Interviewer: What surface does this minibinder cover?

Designer: A patch of helices, strands and loops, mixing polar and hydrophobic side chains, on a resolvase/invertase-type recombinase catalytic domain-containing protein from Bacillota. All structures and outcomes here are a prediction model's expectations, not measurements, and real binding may differ.

Interviewer: The target sequence is: MNKKSAWIYCRIDAPEDIHGALKGQYERLETYASQMGFSVVGSSQDLGSGLHFDRPGLQAVLEAAKAESFQILLVDSVSRIGRDMAKTMNFIQTINGCRISIYSPMEGKIKLSDFIMPPFQLR

The starting binder is: QPFQPDPSDYYLYMKRFRKALEEKGMGSLSKEEFIEILKETGEKLYAEHLSKETFDFLYNQFKSYLEKQFQ

How do I tell their residues apart?

Designer: The binder ends at residue 71, so any higher number belongs to the target. Each design is built on the incumbent, the best so far, and compared with it.

Interviewer: What comes of p.Tyr10His in helix 1 and p.Tyr65Gln in helix 3?

Designer: The pair is predicted to be beneficial and makes the new incumbent. Like tyrosine, His10 rests against the target's Met85 and Phe115 and hydrogen-bonds to the Phe115 backbone. Gln65 likewise keeps the contact with Met117. Such similar contacts leave the gain unexplained.

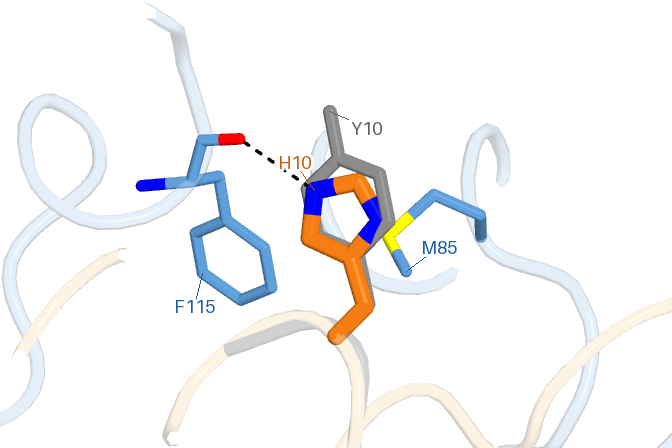
The p.Tyr10His replacement, old side chain gray and new orange, with target Met85 and Phe115 in blue. Dashes in these pictures mark polar contacts in a single prediction; some don't hold up in repeat predictions, and the text doesn't count them.

Interviewer: And p.Arg18Lys in helix 1, with p.His49Arg in a loop?

Designer: Predicted affinity increases, and both carry forward. Lys18 keeps arginine's hydrogen bond to the target's Ser113 backbone, loses the one to Ile116, and forms a salt bridge with Asp114, as does binder Lys15. Arg49 only grazes Met106. Charge pairing may explain the gain, though neither replacement is tested alone.

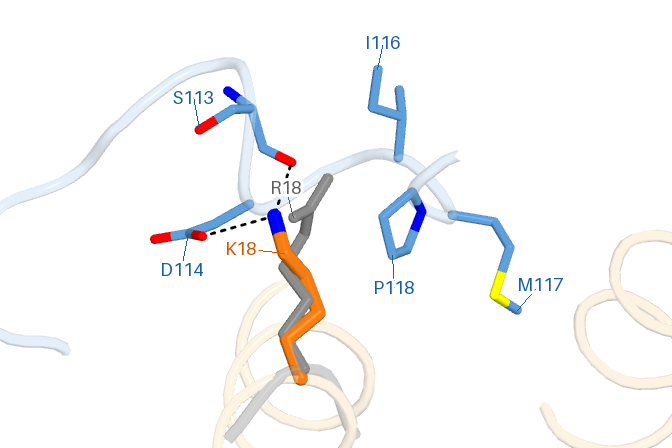
The p.Arg18Lys replacement beside target Ser113, Asp114, Ile116 and Pro118.

Interviewer: How about p.Met14Trp in helix 1 and p.Gln69Val in helix 3?

Designer: They are predicted to be strongly deleterious, so the incumbent stays. Tryptophan keeps methionine's contacts with target Ile116 and Met117 but trades Asp114 for Phe115 and Pro118. Valine cannot make glutamine's hydrogen bonds to the Pro118 and Phe120 backbone. Binder Phe17, Phe62 and Gln65 all lose Met117, suggesting that the bulky ring disturbs the packing around it.

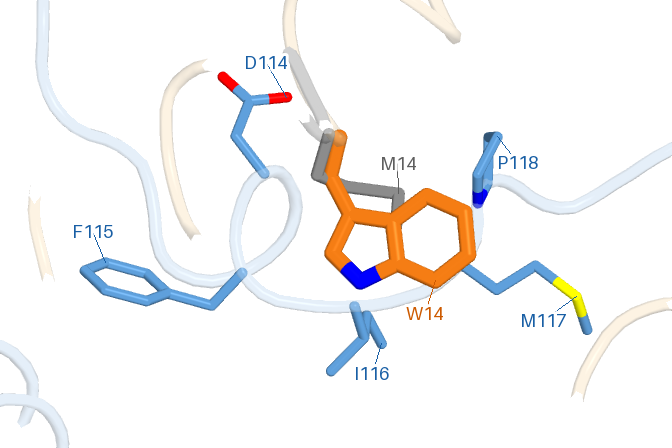
The p.Met14Trp replacement along target Asp114 through Pro118.

Interviewer: What about p.Pro7Phe and p.Leu12Trp, both in helix 1?

Designer: By the model, this design is far less likely to bind. Phe7 extends proline's contacts with target Arg83 and Met85 to Val78, Thr88 and Phe115, while Trp12 hydrogen-bonds to Glu107, which leucine hardly reaches. But binder Ser8 loses hydrogen bonds to Ser77, Val78 and Ser79. The added bulk may dislodge it.

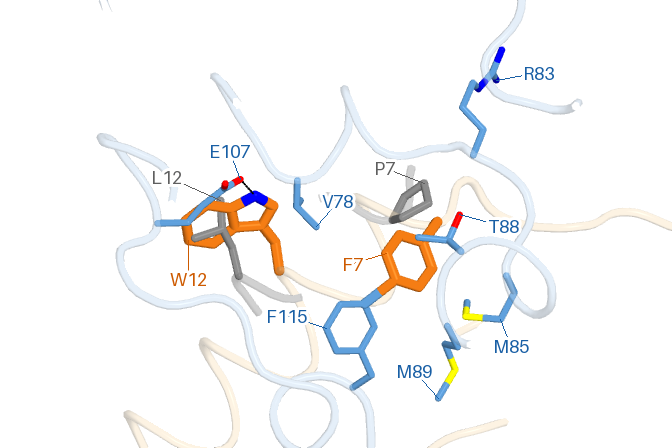
The p.Pro7Phe and p.Leu12Trp replacements among target Val78, Arg83, Met85 and Glu107.

Interviewer: Staying in helix 1, what of p.Pro7Ile with p.Lys15His?

Designer: Predicted affinity decreases. Isoleucine adds contacts with target Val78, Ser79 and Thr88. Histidine hydrogen-bonds to Asp114 but lacks lysine's salt bridge there and its bonds to the Glu107 and Lys109 backbone. A shorter, mostly neutral side chain probably cannot span those partners.

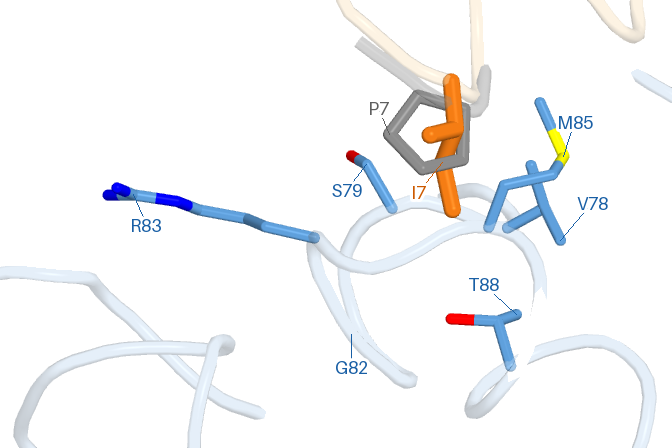
The p.Pro7Ile replacement near target Val78, Ser79, Arg83, Met85 and Thr88.

Interviewer: And p.Leu12Ile, with p.Phe34Ile in helix 2?

Designer: Together they are predicted to be helpful, and this becomes the incumbent. Ile12 stays peripheral, brushing target Met106, and Ile34 meets Phe120 as phenylalanine does. Binder Met26 gains contact with Pro118, while Gln65 and Gln69 lose some packing. The target's loop may settle better, but the contacts give no clear cause.

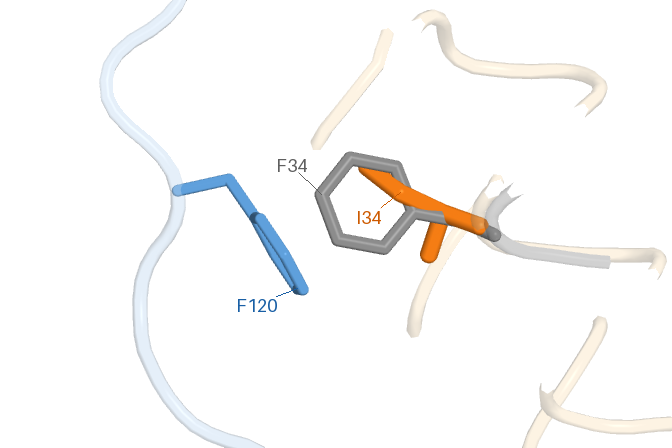
The p.Phe34Ile replacement beside target Phe120.

Interviewer: What follows from p.Ser8Phe in helix 1 and p.Ile34Tyr?

Designer: Predicted affinity decreases sharply. Serine's small hydroxyl bonds to target Ser77, Ser79 and Glu107 and to the backbone of Val78 and Ser79. Phenylalanine lies against Val78 and Glu107, keeping only its own backbone's bond to Ser79. Binder Tyr11 also loses Val78, Lys109 and Ile110. Tyr34 still meets Phe120, so position 8 is the likelier cause.

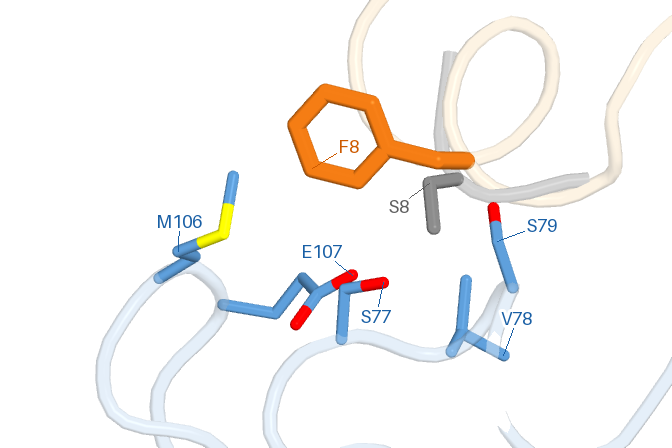
The p.Ser8Phe replacement among target Ser77, Val78, Ser79 and Glu107.

Interviewer: What about p.Met14Glu, with p.Met26Ile in a loop?

Designer: The pair is predicted to be very harmful. The model cannot place this binder reliably, so its contacts are unknown. In the incumbent, Met14 lies along target Asp114 through Met117, and Met26 covers Pro118 and Phe120. Glutamate would plausibly bury a negative charge among hydrophobic residues, next to another acid.

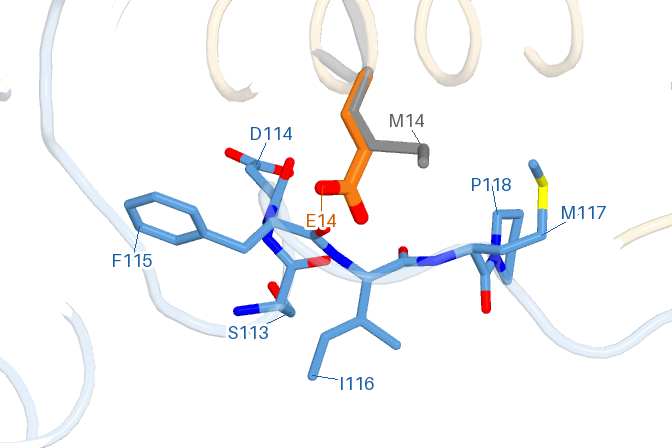
The p.Met14Glu replacement, laid onto the incumbent's pose, beside target Ser113 through Pro118.

Interviewer: How do p.Lys18Asn and p.Leu21Phe fare in helix 1?

Designer: The model makes binding less likely. Asparagine still touches target Pro118 but loses the Asp114 salt bridge and the Ser113 backbone bond. Phe21 adds Pro118 to leucine's contact with Phe120, while binder Met26 loses both. The ring seems to displace existing packing.

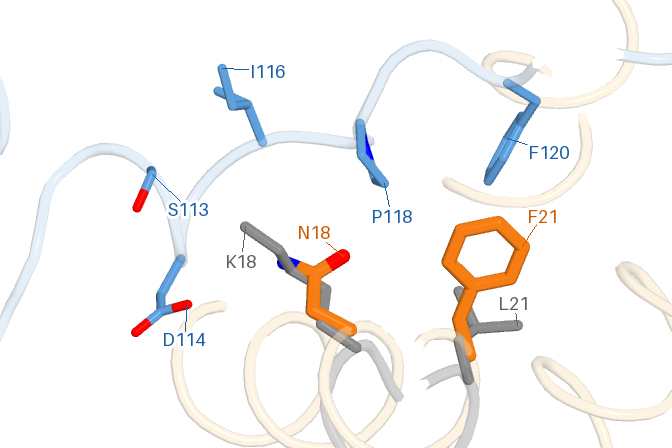
The p.Lys18Asn and p.Leu21Phe replacements with target Ser113, Asp114, Pro118 and Phe120.

Interviewer: And p.Ser8Phe combined with p.His10Leu?

Designer: That is predicted to be deleterious. Phe8 leans on target Met106 and Glu107, again without the hydroxyl's bonds, and binder Tyr11 loses the same partners as before. Leu10 retains Met85 and Phe115 but cannot bond to the Phe115 backbone. Hydrophobic contact apparently fails to compensate for these hydrogen bonds.

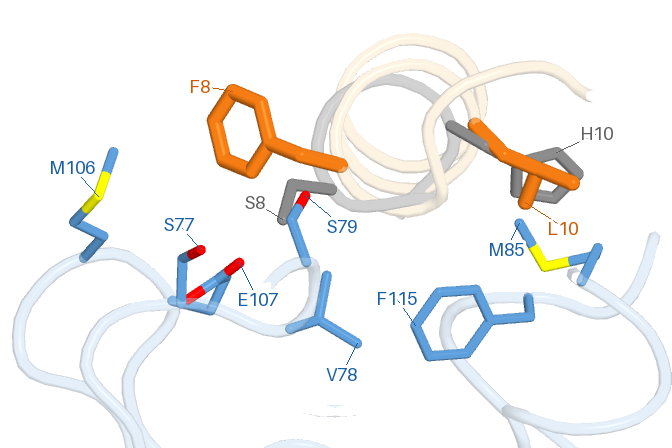
The p.Ser8Phe and p.His10Leu replacements with target Ser79, Met85, Glu107 and Phe115.

Interviewer: What happens with p.Phe17Leu in helix 1 and p.Leu66Lys in helix 3?

Designer: There is a large decrease in predicted affinity. Both positions still touch target Met117, but Lys66 loses leucine's contact with Phe120, and binder Gln69 loses its bond to that residue's backbone. Farther off, Asp6 and Ser8 lose bonds to target Ser79. A charge probably suits this hydrophobic patch poorly.

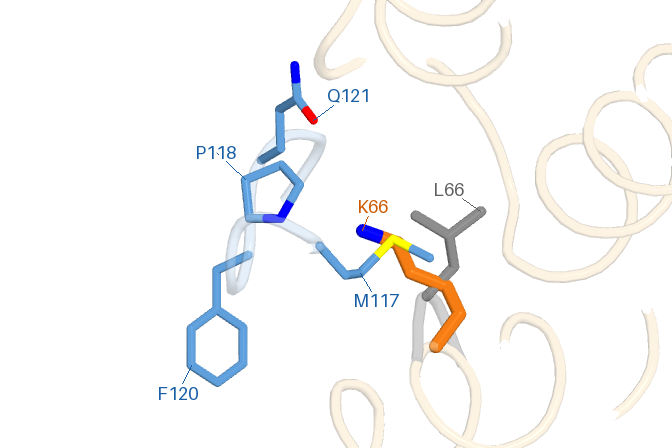
The p.Leu66Lys replacement near target Met117, Pro118 and Phe120.

Interviewer: How about p.Lys15His with p.Gln65Ala?

Designer: These are predicted to be harmful. His15 again bonds to target Asp114 while missing the Glu107 and Lys109 backbone. Ala65 sits against Met117, which glutamine only skims, and binder Met14 loses Phe115. Both His15 designs fall behind, hinting that lysine's reach matters, though each has another replacement.

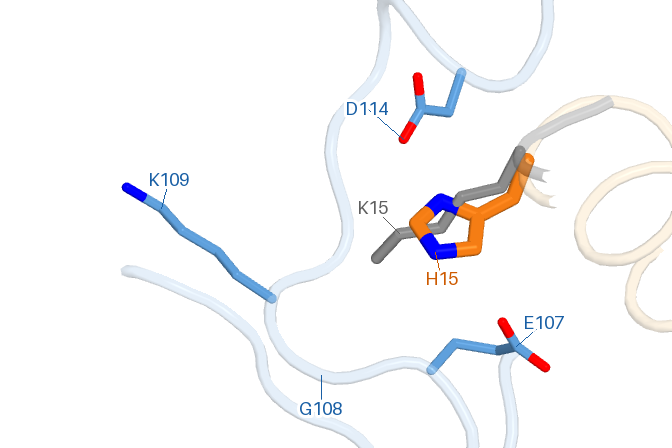
The p.Lys15His replacement beside target Glu107, Lys109 and Asp114.

Interviewer: What of p.Lys18Met with p.Leu66Asp?

Designer: Predicted affinity decreases greatly. Met18 has no lasting contact where lysine engages target Ser113, Asp114 and Pro118. Asp66 leaves Met117 and Phe120 and only brushes Leu122. Removing a paired charge and putting a charge in a hydrophobic patch may both contribute.

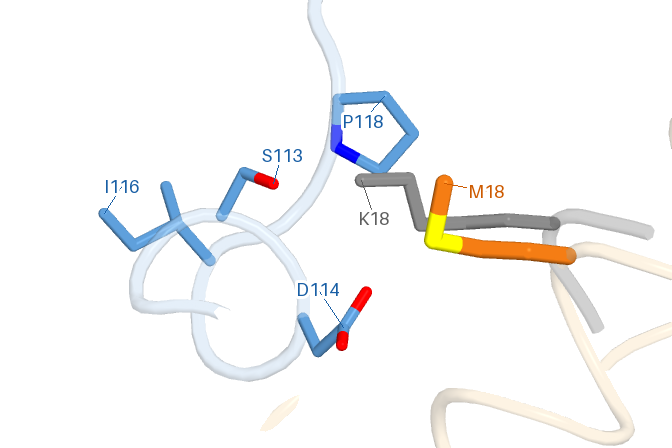
The p.Lys18Met replacement near target Ser113, Asp114 and Pro118.

Interviewer: And p.His10Tyr, with p.Ser64Lys in helix 3?

Designer: This design is less likely to bind, by the model. The restored tyrosine makes histidine's contacts, and neither residue at 64 steadily touches the target. Binder Tyr11 loses its bond to the Lys111 backbone, while Met14 and Lys15 lose packing against Asp114. The larger ring may nudge helix 1.

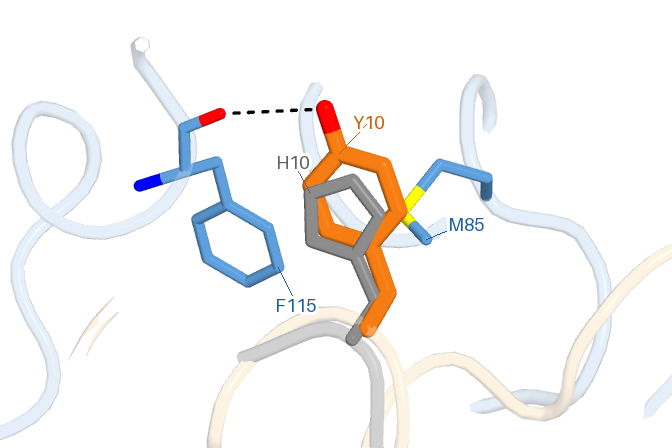
The p.His10Tyr replacement beside target Met85 and Phe115.

Interviewer: What if p.His10Tyr comes with p.Met26Ile?

Designer: They are predicted to be deleterious. Tyr10 keeps histidine's contacts, but binder Tyr11 again loses target Lys111, and Met14 loses Asp114. Ile26 holds Phe120 without Pro118, perhaps because it is shorter than methionine.

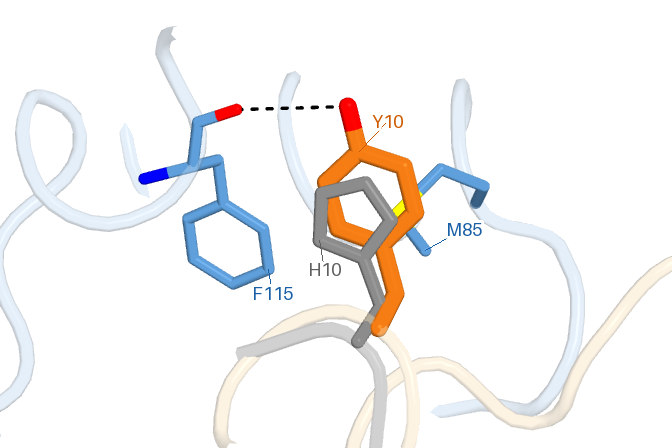
The p.His10Tyr replacement with target Met85 and Phe115.

Interviewer: How do p.Pro7Phe and p.Lys15Asn fare?

Designer: Binding is much less likely, by the model. Phe7 again covers more surface than proline while binder Ser8 loses bonds to target Ser77 and Val78, consistent with crowding. Asn15 bonds to the Asp114 backbone but gives up Glu107 and Lys109.

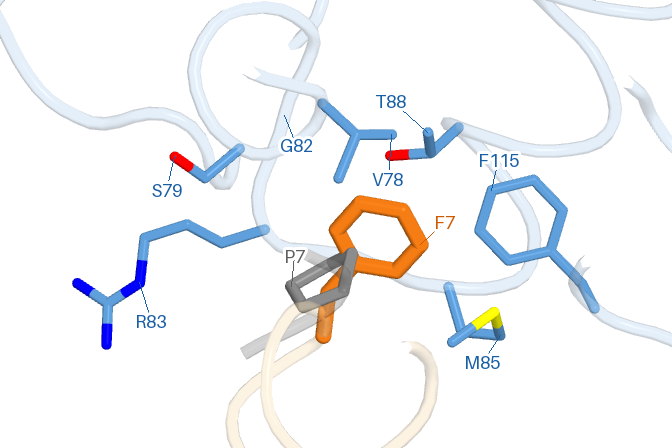
The p.Pro7Phe replacement among target Val78, Arg83, Met85, Thr88 and Phe115.

Interviewer: What about p.Ser8Gln with p.His10Arg?

Designer: Predicted affinity decreases. Of serine's bonds, Gln8 keeps only that to the target's Val78 backbone, suggesting that size matters as well as polarity. Arg10 retains Met85 and the Phe115 backbone bond but no longer rests against Phe115.

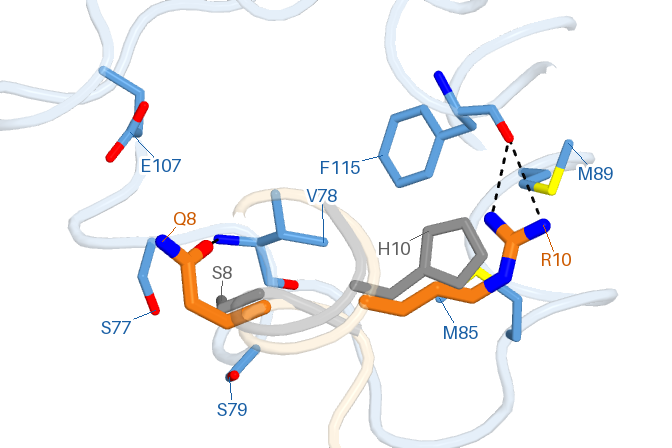
The p.Ser8Gln and p.His10Arg replacements with target Ser77, Val78, Met85 and Phe115.

Interviewer: And p.Ser8Leu, with p.Phe62Thr in helix 3?

Designer: The pair is predicted to be severely harmful. The binder shifts: Leu8 leaves serine's polar site for target Arg83, Met85 and Phe115, and position 62 moves from Met117 to Phe120. Both original residues may help align the binder.

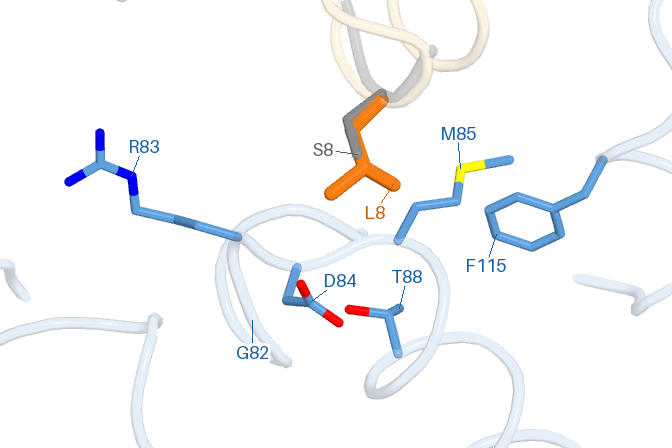
The p.Ser8Leu replacement, with the old binder laid onto the new pose, near target Arg83, Met85 and Phe115.

Interviewer: What comes of p.Asp6Asn in a loop, with p.His10Met?

Designer: Predicted affinity decreases steeply. Asn6 loses aspartate's hydrogen bond to target Ser79. Met10, like leucine, touches Met85 and Phe115 without the backbone bond. Either loss could matter.

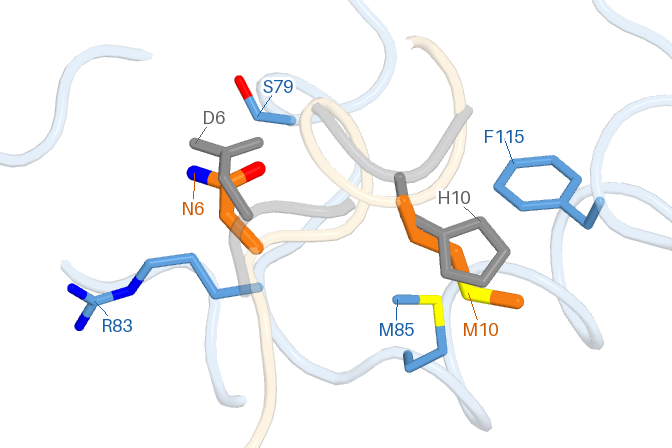
The p.His10Met and p.Asp6Asn replacements with target Ser79, Arg83, Met85 and Phe115.

Interviewer: Which design is best overall?

Designer: The incumbent carrying p.Tyr10His, p.Leu12Ile, p.Arg18Lys, p.Phe34Ile, p.His49Arg and p.Tyr65Gln. Its predicted affinity is far above the start's, and its interface is confidently modelled. Its sequence is: QPFQPDPSDHYIYMKRFKKALEEKGMGSLSKEEIIEILKETGEKLYAERLSKETFDFLYNQFKSQLEKQFQ

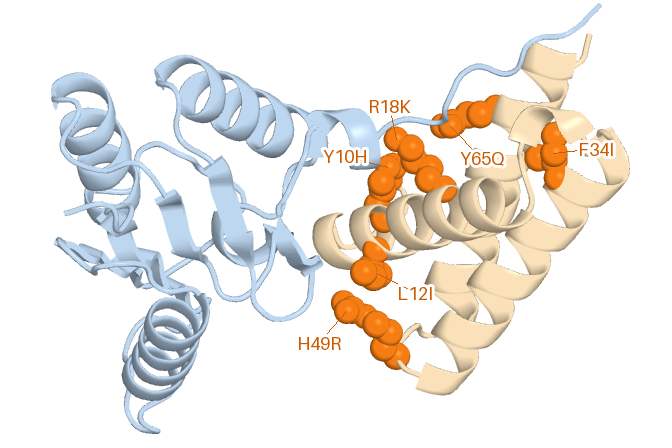
The final complex, target pale blue and binder pale orange, with side chains that differ from the start as orange spheres.

Interviewer: What does this target want from a binder?

Designer: With replacements always paired, individual roles are inferences. The predictions favor Asp6, a compact Pro7 and a small hydroxyl at 8 around target Ser79, histidine at 10 against Phe115, and Tyr11 spanning Val78 and the Lys109 backbone. They favor long, positive side chains at 15 and 18 near Asp114. Around target Met117 through Phe120, they favor hydrophobic Met14, Phe17, Leu21, Met26, Ile34, Phe62 and Leu66, with Gln69 bonding to the backbone. They argue against bulk at 7, 8 and 14, charge at 14 or 66, and trading hydrogen bonds for extra hydrophobic contact.